Antibody Fv design against a Bradyrhizobium GIY-YIG domain-containing protein

Target sequence: MRGEPKAVKAKFGQLIRSPMVQFPNAGERLDVPRLQGVYIIYDPKGRVAHVGRTVRGKRGLHQRLSNHMQGKSSFVAKALDGKGSVLRGRYKYRFIEIKGNRLRAFLEAFAIGQLCPDHIGDGALLSE

Starting Fv, numbered sequentially along each chain: VH: QVQLLESGAELARPGASVKLSCKASGYTSSEYFIQWVRQRPGQGLEWIGAIHMQFLFTRYSQKFKGKATLTADTSSSTASMQLSSLASEDSAVYYCARQQGNDDYWGQGTSVTVSS VL: DIQMTQSPSSLSASLGGKVTITCKANQDIRKYVAWYQHKPGKGPRLLIYYSKRLQSGISSRFSGSGSGRDYSFSISNLEPEDAATYYCLQTYGDTSTFGGGTKLEIK

Predicted complex (target, then binder):
């Protein structure tokens, strides 16, 4: 049926309209909800560095973005030489809450295709 | 350096239309919104709408639906706002802005005067 | 559109004093509030974003707080150049909304 492609496109419009927030400086707390969702990371020049989603973590977006800052991700390993601290005070992110696993996966794949991030994770590509 | 340069002042008669432009320079990425804000004499700031420079999605405040039409030319980094069916209450200074997160880039403002 | 109710509409205060301005949204806006200073003949200037984050280059005399629907903005140690109109702006919704503004005069 036609509902899912339209829902994905609508959520993408909401995602790119969602507020953009700079990663916290050293010593500051990451202030994002513990909700499931999809997120975009931007480099200091405003280019899209990474698009990702939460999968099963109890703390959702907070855990996922914290992992990036701690160097515990493929994105940071490959794009930032494992130095998650480079994100602090320099990179920006935005996100939206998406409760359903299926819609999160489709939105992430759609956003990757639309934004063409510099880093592409192993599990995110529909074209695989 | 990011800069927003707006078109010049406009004089118009009631019922006419005007088109304001806002040229962005200083960055290569087009993944951002240009927003439009006005201030009538003696009044506060009013948010009009926004347009995404890459995907051309538009958002309008309810008050300005039918009054304002936002367009953009991605290749020239120029956003435009057309104001239609002008009335005296549309006399104002109009700003374009690139405002998201801690970005804070504003045009210089364009005066629109509607008089008979 | 999300509504923002800003108060007071005007303030008069003495040099060296402190003022506080509030904004209330008609729904939870999850700290997506910015505070702007606007002076005659100039464009608006961002002071605070994401409820409490100070913009680069802005004095720490400016501060913000709040969550949910209720947000506050304060200026301490008032200086003559603080005379301006101040606005909150919600950026949570599909559309953004300014508060009505607060005109601050320095005695």

All structures here are computer predictions, and every outcome is calculated from the modelled interface rather than measured.

Step 1. The first mutation is light-chain R53→V, in CDR-L2, where the arginine hydrogen-bonds to the backbone of target Q22. Engineered into the starting design, it is predicted to loosen binding, so the starting design remains the incumbent. The variant has no reliable pose from which to read contacts. Valine is short and cannot form a side-chain hydrogen bond, so it probably gives up the link to this target loop without reaching anything in exchange.

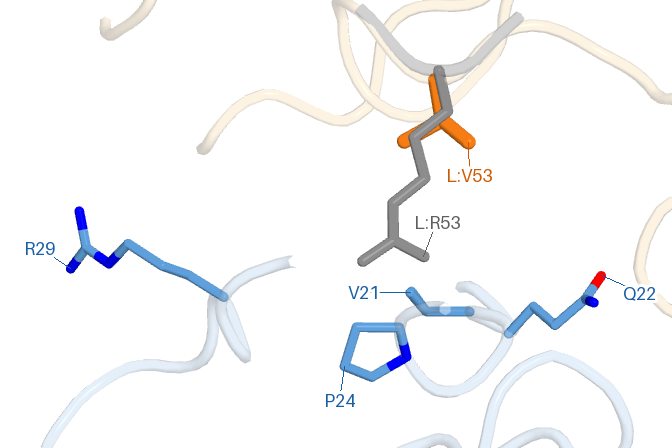
Light-chain R53→V, superposed on the starting pose near target V21, Q22, P24 and R29, with the old side chain in gray, the new one in orange and target residues in blue. Throughout, dashed lines are the polar contacts of just the one model drawn; the text follows the consensus of the predictions, so the two can differ.

Step 2. Light-chain Y32→K replaces a CDR-L1 tyrosine that lies against target P19 and V21. The computed consequence is preserved binding, and the incumbent stays. In a shifted pose, the lysine still touches P19 but leaves V21, and it hydrogen-bonds to the backbone of target F95. Light-chain Y50 also reaches F95, and the backbone of light-chain G93 bonds to target R17. These gains plausibly offset the loss of the ring.

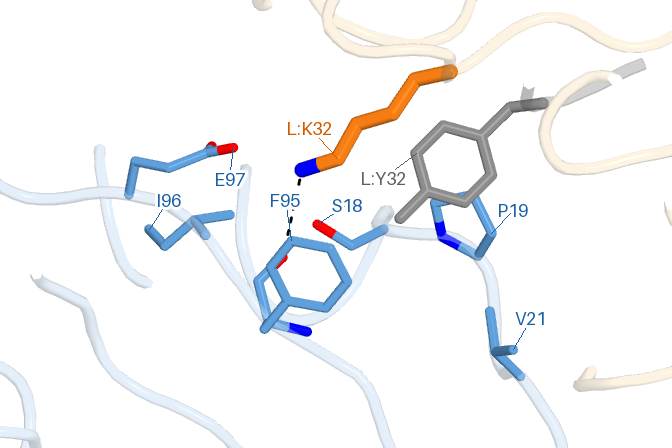
Light-chain Y32→K beside target P19, V21 and F95.

Step 3. Light-chain R30→I changes a CDR-L1 arginine that rests on target P33. With the incumbent as the baseline, predicted affinity stays about level, and the mutation is not kept. The isoleucine only grazes target P33 and F95. Meanwhile, light-chain Y32 gains packing and a backbone hydrogen bond at F95, and light-chain R53 settles against target V21. Position 30 seems to contribute little enough that its neighbours can make up the difference.

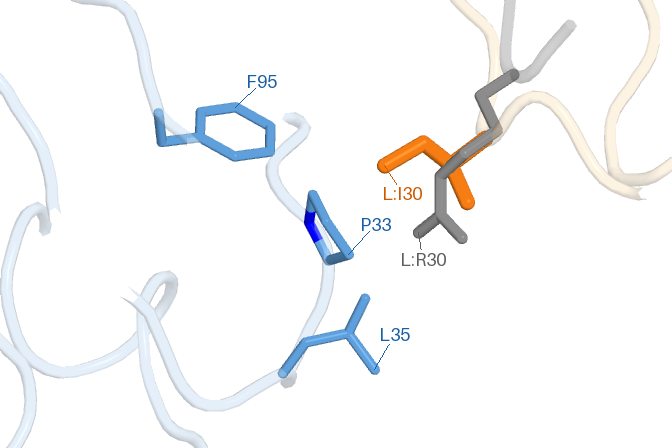
Light-chain R30→I with target P33, L35 and F95.

Step 4. Heavy-chain F55→L alters a CDR-H2 phenylalanine nestled among target F12, I16, Q114 and L115, a largely nonpolar patch formed by helices. Introduced into the incumbent, it produces a large loss in predicted binding and is dropped. The model cannot place this variant with confidence. Leucine is hydrophobic too, but it has less reach and no flat face, and the starting interface may depend on the ring to span the patch.

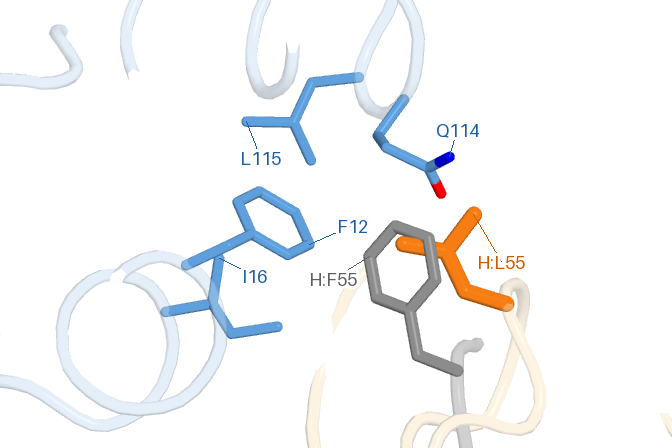
Heavy-chain F55→L among target F12, I16, Q114 and L115.

Step 5. Heavy-chain Y27→N falls in CDR-H1, at a tyrosine with no consistent target contact. The mutation loosens modelled binding, and the incumbent is unchanged. No dependable pose emerges, and the contacts do not explain the loss. An aromatic residue here often supports the shape of CDR-H1, so the effect may be indirect.

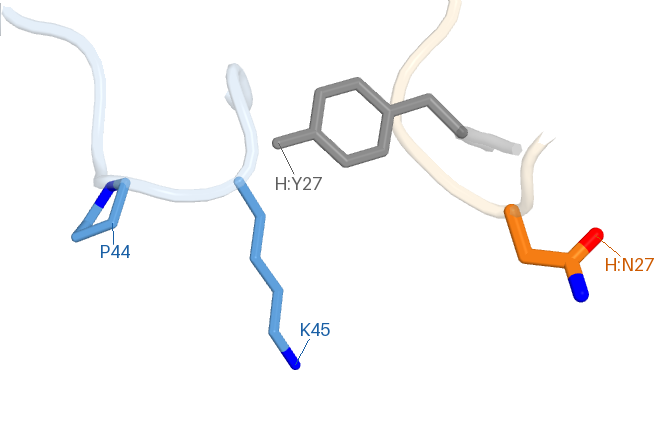
Heavy-chain Y27→N, superposed on the starting pose, with target P44 and K45.

Step 6. Light-chain R53→Y again replaces the arginine bonded to the backbone of target Q22. The predicted consequence is strengthened binding, and this variant becomes the incumbent. The tyrosine lies against target V21 and hydrogen-bonds to target D31. The pose shifts as well: heavy-chain N102 now contacts target P19 and M20 and bonds to the M20 backbone, while light-chain D94 loses its backbone bond to target R17. Set beside the valine of step 1, this suggests that the site rewards reach and a polar tip, which tyrosine combines with a ring able to cover V21.

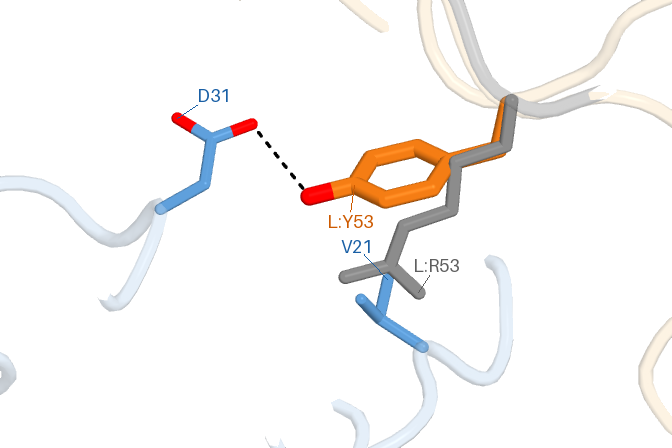
Light-chain R53→Y beside target V21 and D31, with the two designs superposed.

Step 7. Light-chain T91→P changes a CDR-L3 threonine that only brushes target R17. Against the incumbent, it sharply lowers predicted affinity and is set aside. There is no trustworthy pose, and so faint an original contact does not account for the drop. Proline restricts the backbone and removes an amide hydrogen, which may leave CDR-L3 poorly arranged in this background.

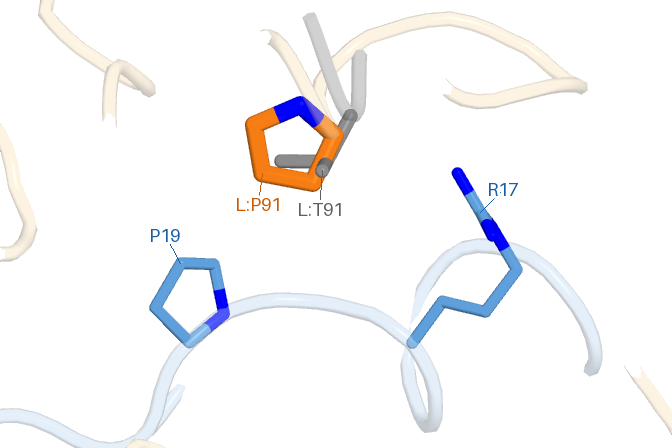
Light-chain T91→P near target R17 and P19.

Step 8. Light-chain R30→L replaces an arginine that, in the incumbent's pose, lies against target E97 and forms a salt bridge with it. Introduced into the incumbent, it produces no net change in computed binding and is not carried forward. The leucine rests on target L35 instead. Light-chain D94 regains its backbone bond to target R17, while heavy-chain N102 slips off target P19. A salt bridge and a hydrophobic contact appear roughly interchangeable here, in keeping with the tolerance seen in step 3.

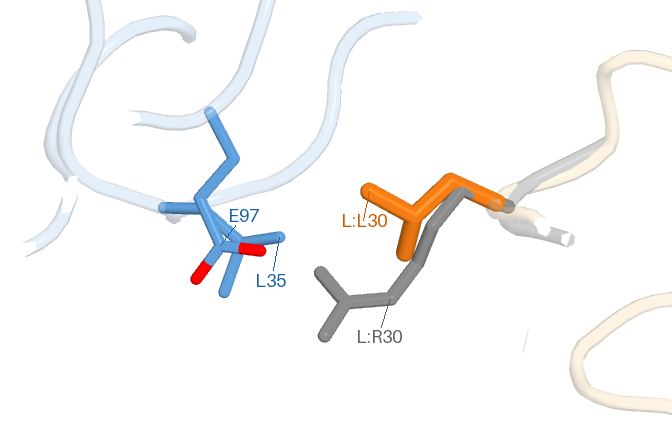
Light-chain R30→L with target L35 and E97.

Step 9. Heavy-chain F57→L changes a CDR-H2 phenylalanine lying over target G13 and I16. Engineered into the incumbent, it is expected to tighten binding, and it is adopted. The leucine sits against target F12, while heavy-chain N102 loses contact with target P19 and light-chain Y32 with target S18. The contacts alone do not explain the gain. A smaller nonpolar side chain may simply let CDR-H2 fit more comfortably along the helix.

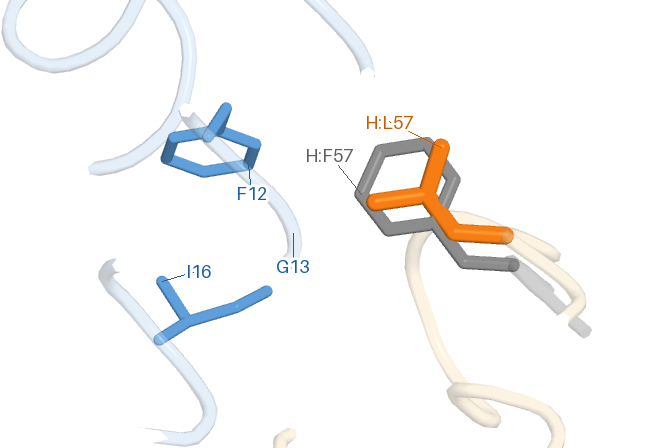
Heavy-chain F57→L against target F12, G13 and I16.

Step 10. Heavy-chain F55→L is now tested alongside heavy-chain L57 and light-chain Y53, with the phenylalanine still touching target F12, I16, Q114 and L115. The modelled consequence is greatly weakened binding, so the incumbent keeps F55. As in step 4, no convincing pose is found. The mutations adopted so far apparently do not relieve the dependence on this ring.

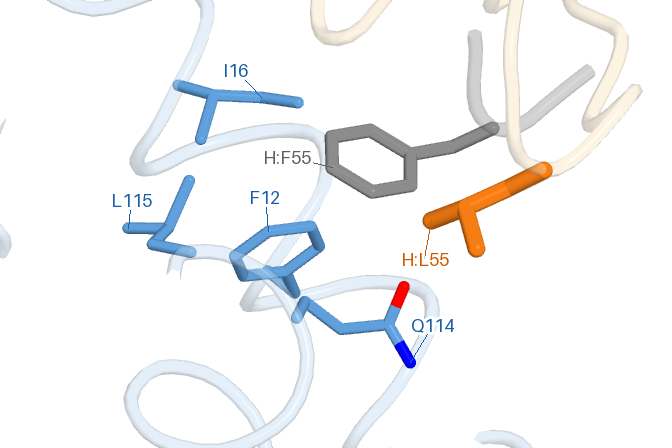
Heavy-chain F55→L in the heavy-chain L57 background, with target F12, I16, Q114 and L115.

Step 11. This step combines heavy-chain R59→L + light-chain K31→R + light-chain T91→P. Heavy-chain R59, in CDR-H2, bonds to the backbone of target A10 and touches target G13, but it also sits close to the like charge of target R17. Light-chain K31, in CDR-L1, forms a salt bridge with target D31, and light-chain T91 still only skims R17. With the incumbent as the baseline, the combination raises predicted affinity, and all three mutations are carried forward. Heavy-chain L59 now leans on R17, light-chain R31 keeps the salt bridge, and the backbone of light-chain P91 hydrogen-bonds to R17. Light-chain Y32 also recovers target S18. Removing a nearby positive charge could help R17 settle against CDR-L3, but no single mutation can be credited. The contrast with step 7 shows that P91 can be accommodated in one background despite being costly in another.

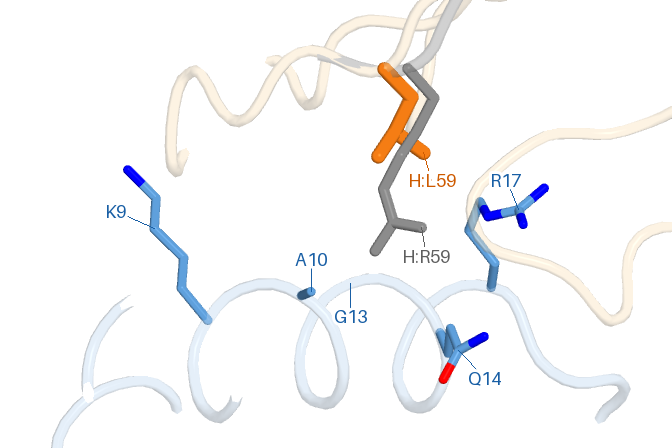
Heavy-chain R59→L with target A10, G13, Q14 and R17.

Step 12. Heavy-chain F55→L is applied to the updated incumbent, in which the ring again meets target F12, I16, Q114 and L115. It produces no net change in predicted binding, and F55 stays. The leucine touches target F12, F110 and Q114. Heavy-chain E31 gains contact with Q114 and L115 and a hydrogen bond to Q114, while heavy-chain H52 comes off I16. The interface inherited from step 11 may be secure enough to rearrange around a smaller residue, which would explain the difference from steps 4 and 10.

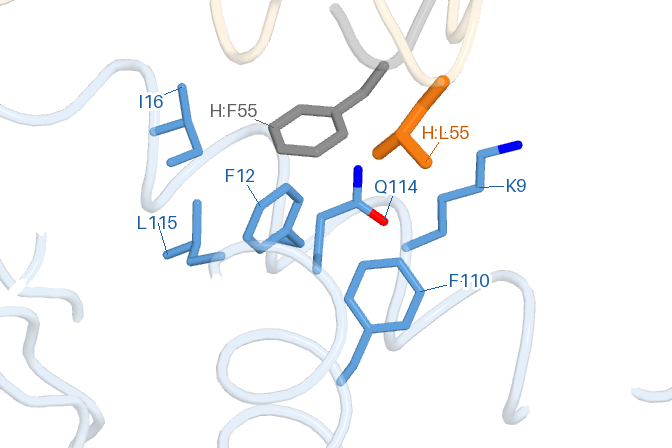
Heavy-chain F55→L in the heavy-chain L59 background, with target F12, I16, F110, Q114 and L115.

Step 13. Heavy-chain F33→W changes a CDR-H1 phenylalanine that rests on target I16 and R17. Engineered into the incumbent, it tightens computed binding and is retained. The tryptophan keeps those contacts, extends to target G13 and hydrogen-bonds to the I16 backbone, although light-chain Y32 lets go of target S18. The indole probably suits this spot because glycine leaves room on the helix for a broad ring, and its NH offers a donor that phenylalanine lacks.

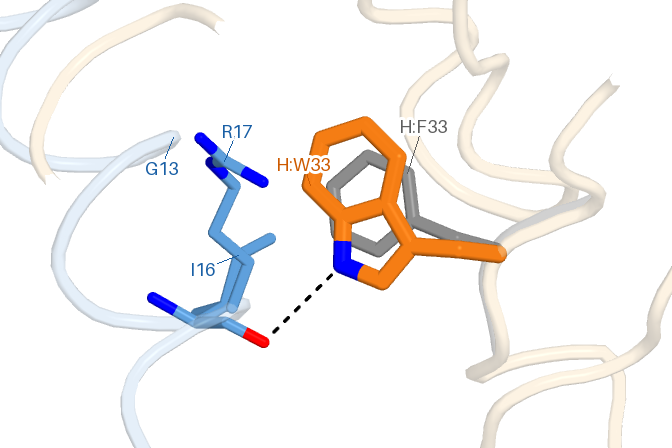
Heavy-chain F33→W over target G13, I16 and R17.

Step 14. Heavy-chain W33→N replaces the tryptophan that covers target G13, I16 and R17 and bonds to the I16 backbone. The predicted consequence is weakened binding, and the incumbent keeps W33. The asparagine makes only glancing contact with I16 and R17. New contacts from light-chain R30 to target L35 and from light-chain Y32 to target S18 do not make up for it. Asparagine can donate a hydrogen bond too, so its shortfall probably lies in reach and surface area.

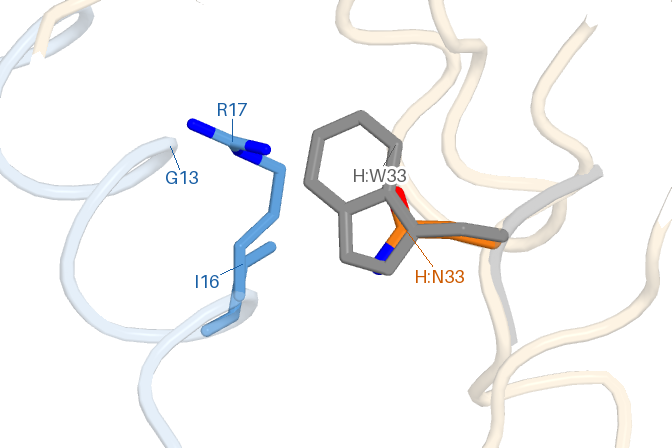
Heavy-chain W33→N with target G13, I16 and R17.

The best design overall is the incumbent from step 13, carrying heavy-chain F33→W + F57→L + R59→L and light-chain K31→R + R53→Y + T91→P. It has a confidently modelled interface and is predicted to bind far better than the starting design.

Final Fv: VH: QVQLLESGAELARPGASVKLSCKASGYTSSEYWIQWVRQRPGQGLEWIGAIHMQFLLTLYSQKFKGKATLTADTSSSTASMQLSSLASEDSAVYYCARQQGNDDYWGQGTSVTVSS VL: DIQMTQSPSSLSASLGGKVTITCKANQDIRRYVAWYQHKPGKGPRLLIYYSKYLQSGISSRFSGSGSGRDYSFSISNLEPEDAATYYCLQPYGDTSTFGGGTKLEIK

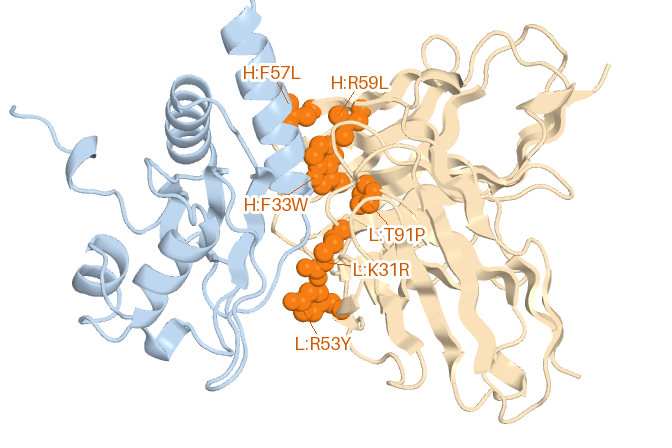
The whole final complex, with the target in pale blue, the binder in pale orange and the side chains that differ from the start as orange spheres.

Against this target, the predictions favor nonpolar coverage of the helix that carries F12, G13, I16 and R17. Heavy-chain position 33 does best with tryptophan, which offers both a broad ring and a donor for the target backbone. Heavy-chain H52 adds contact with I16, and heavy-chain 57 prefers leucine to phenylalanine. At heavy-chain 55, phenylalanine is the safer choice for reaching from F12 and I16 across to Q114 and L115, since leucine at best matches it.

Target R17 is a shared anchor. The backbones of light-chain P91, G93 and T95 and the side chain of light-chain S96 hydrogen-bond to it, while heavy-chain L59 lies alongside. The favored design has no positive charge at heavy-chain 59, though that change is only tested as part of a combination.

On the target loops, the models favor rings against P19 and V21 and polar partners for D31. Light-chain Y53 supplies both, supported by light-chain Y32 and Y50, by salt bridges from light-chain R31 and K52 to D31, and by heavy-chain N102 at the backbone of target M20. Light-chain 30 tolerates arginine, isoleucine or leucine, and light-chain 32 accepts lysine in the starting background.

The predictions argue against short side chains at heavy-chain 33 and light-chain 53, against asparagine in place of heavy-chain Y27, and against introducing light-chain P91 on its own. They also favor retesting a mutation once the rest of the interface has changed, because its computed effect can change too.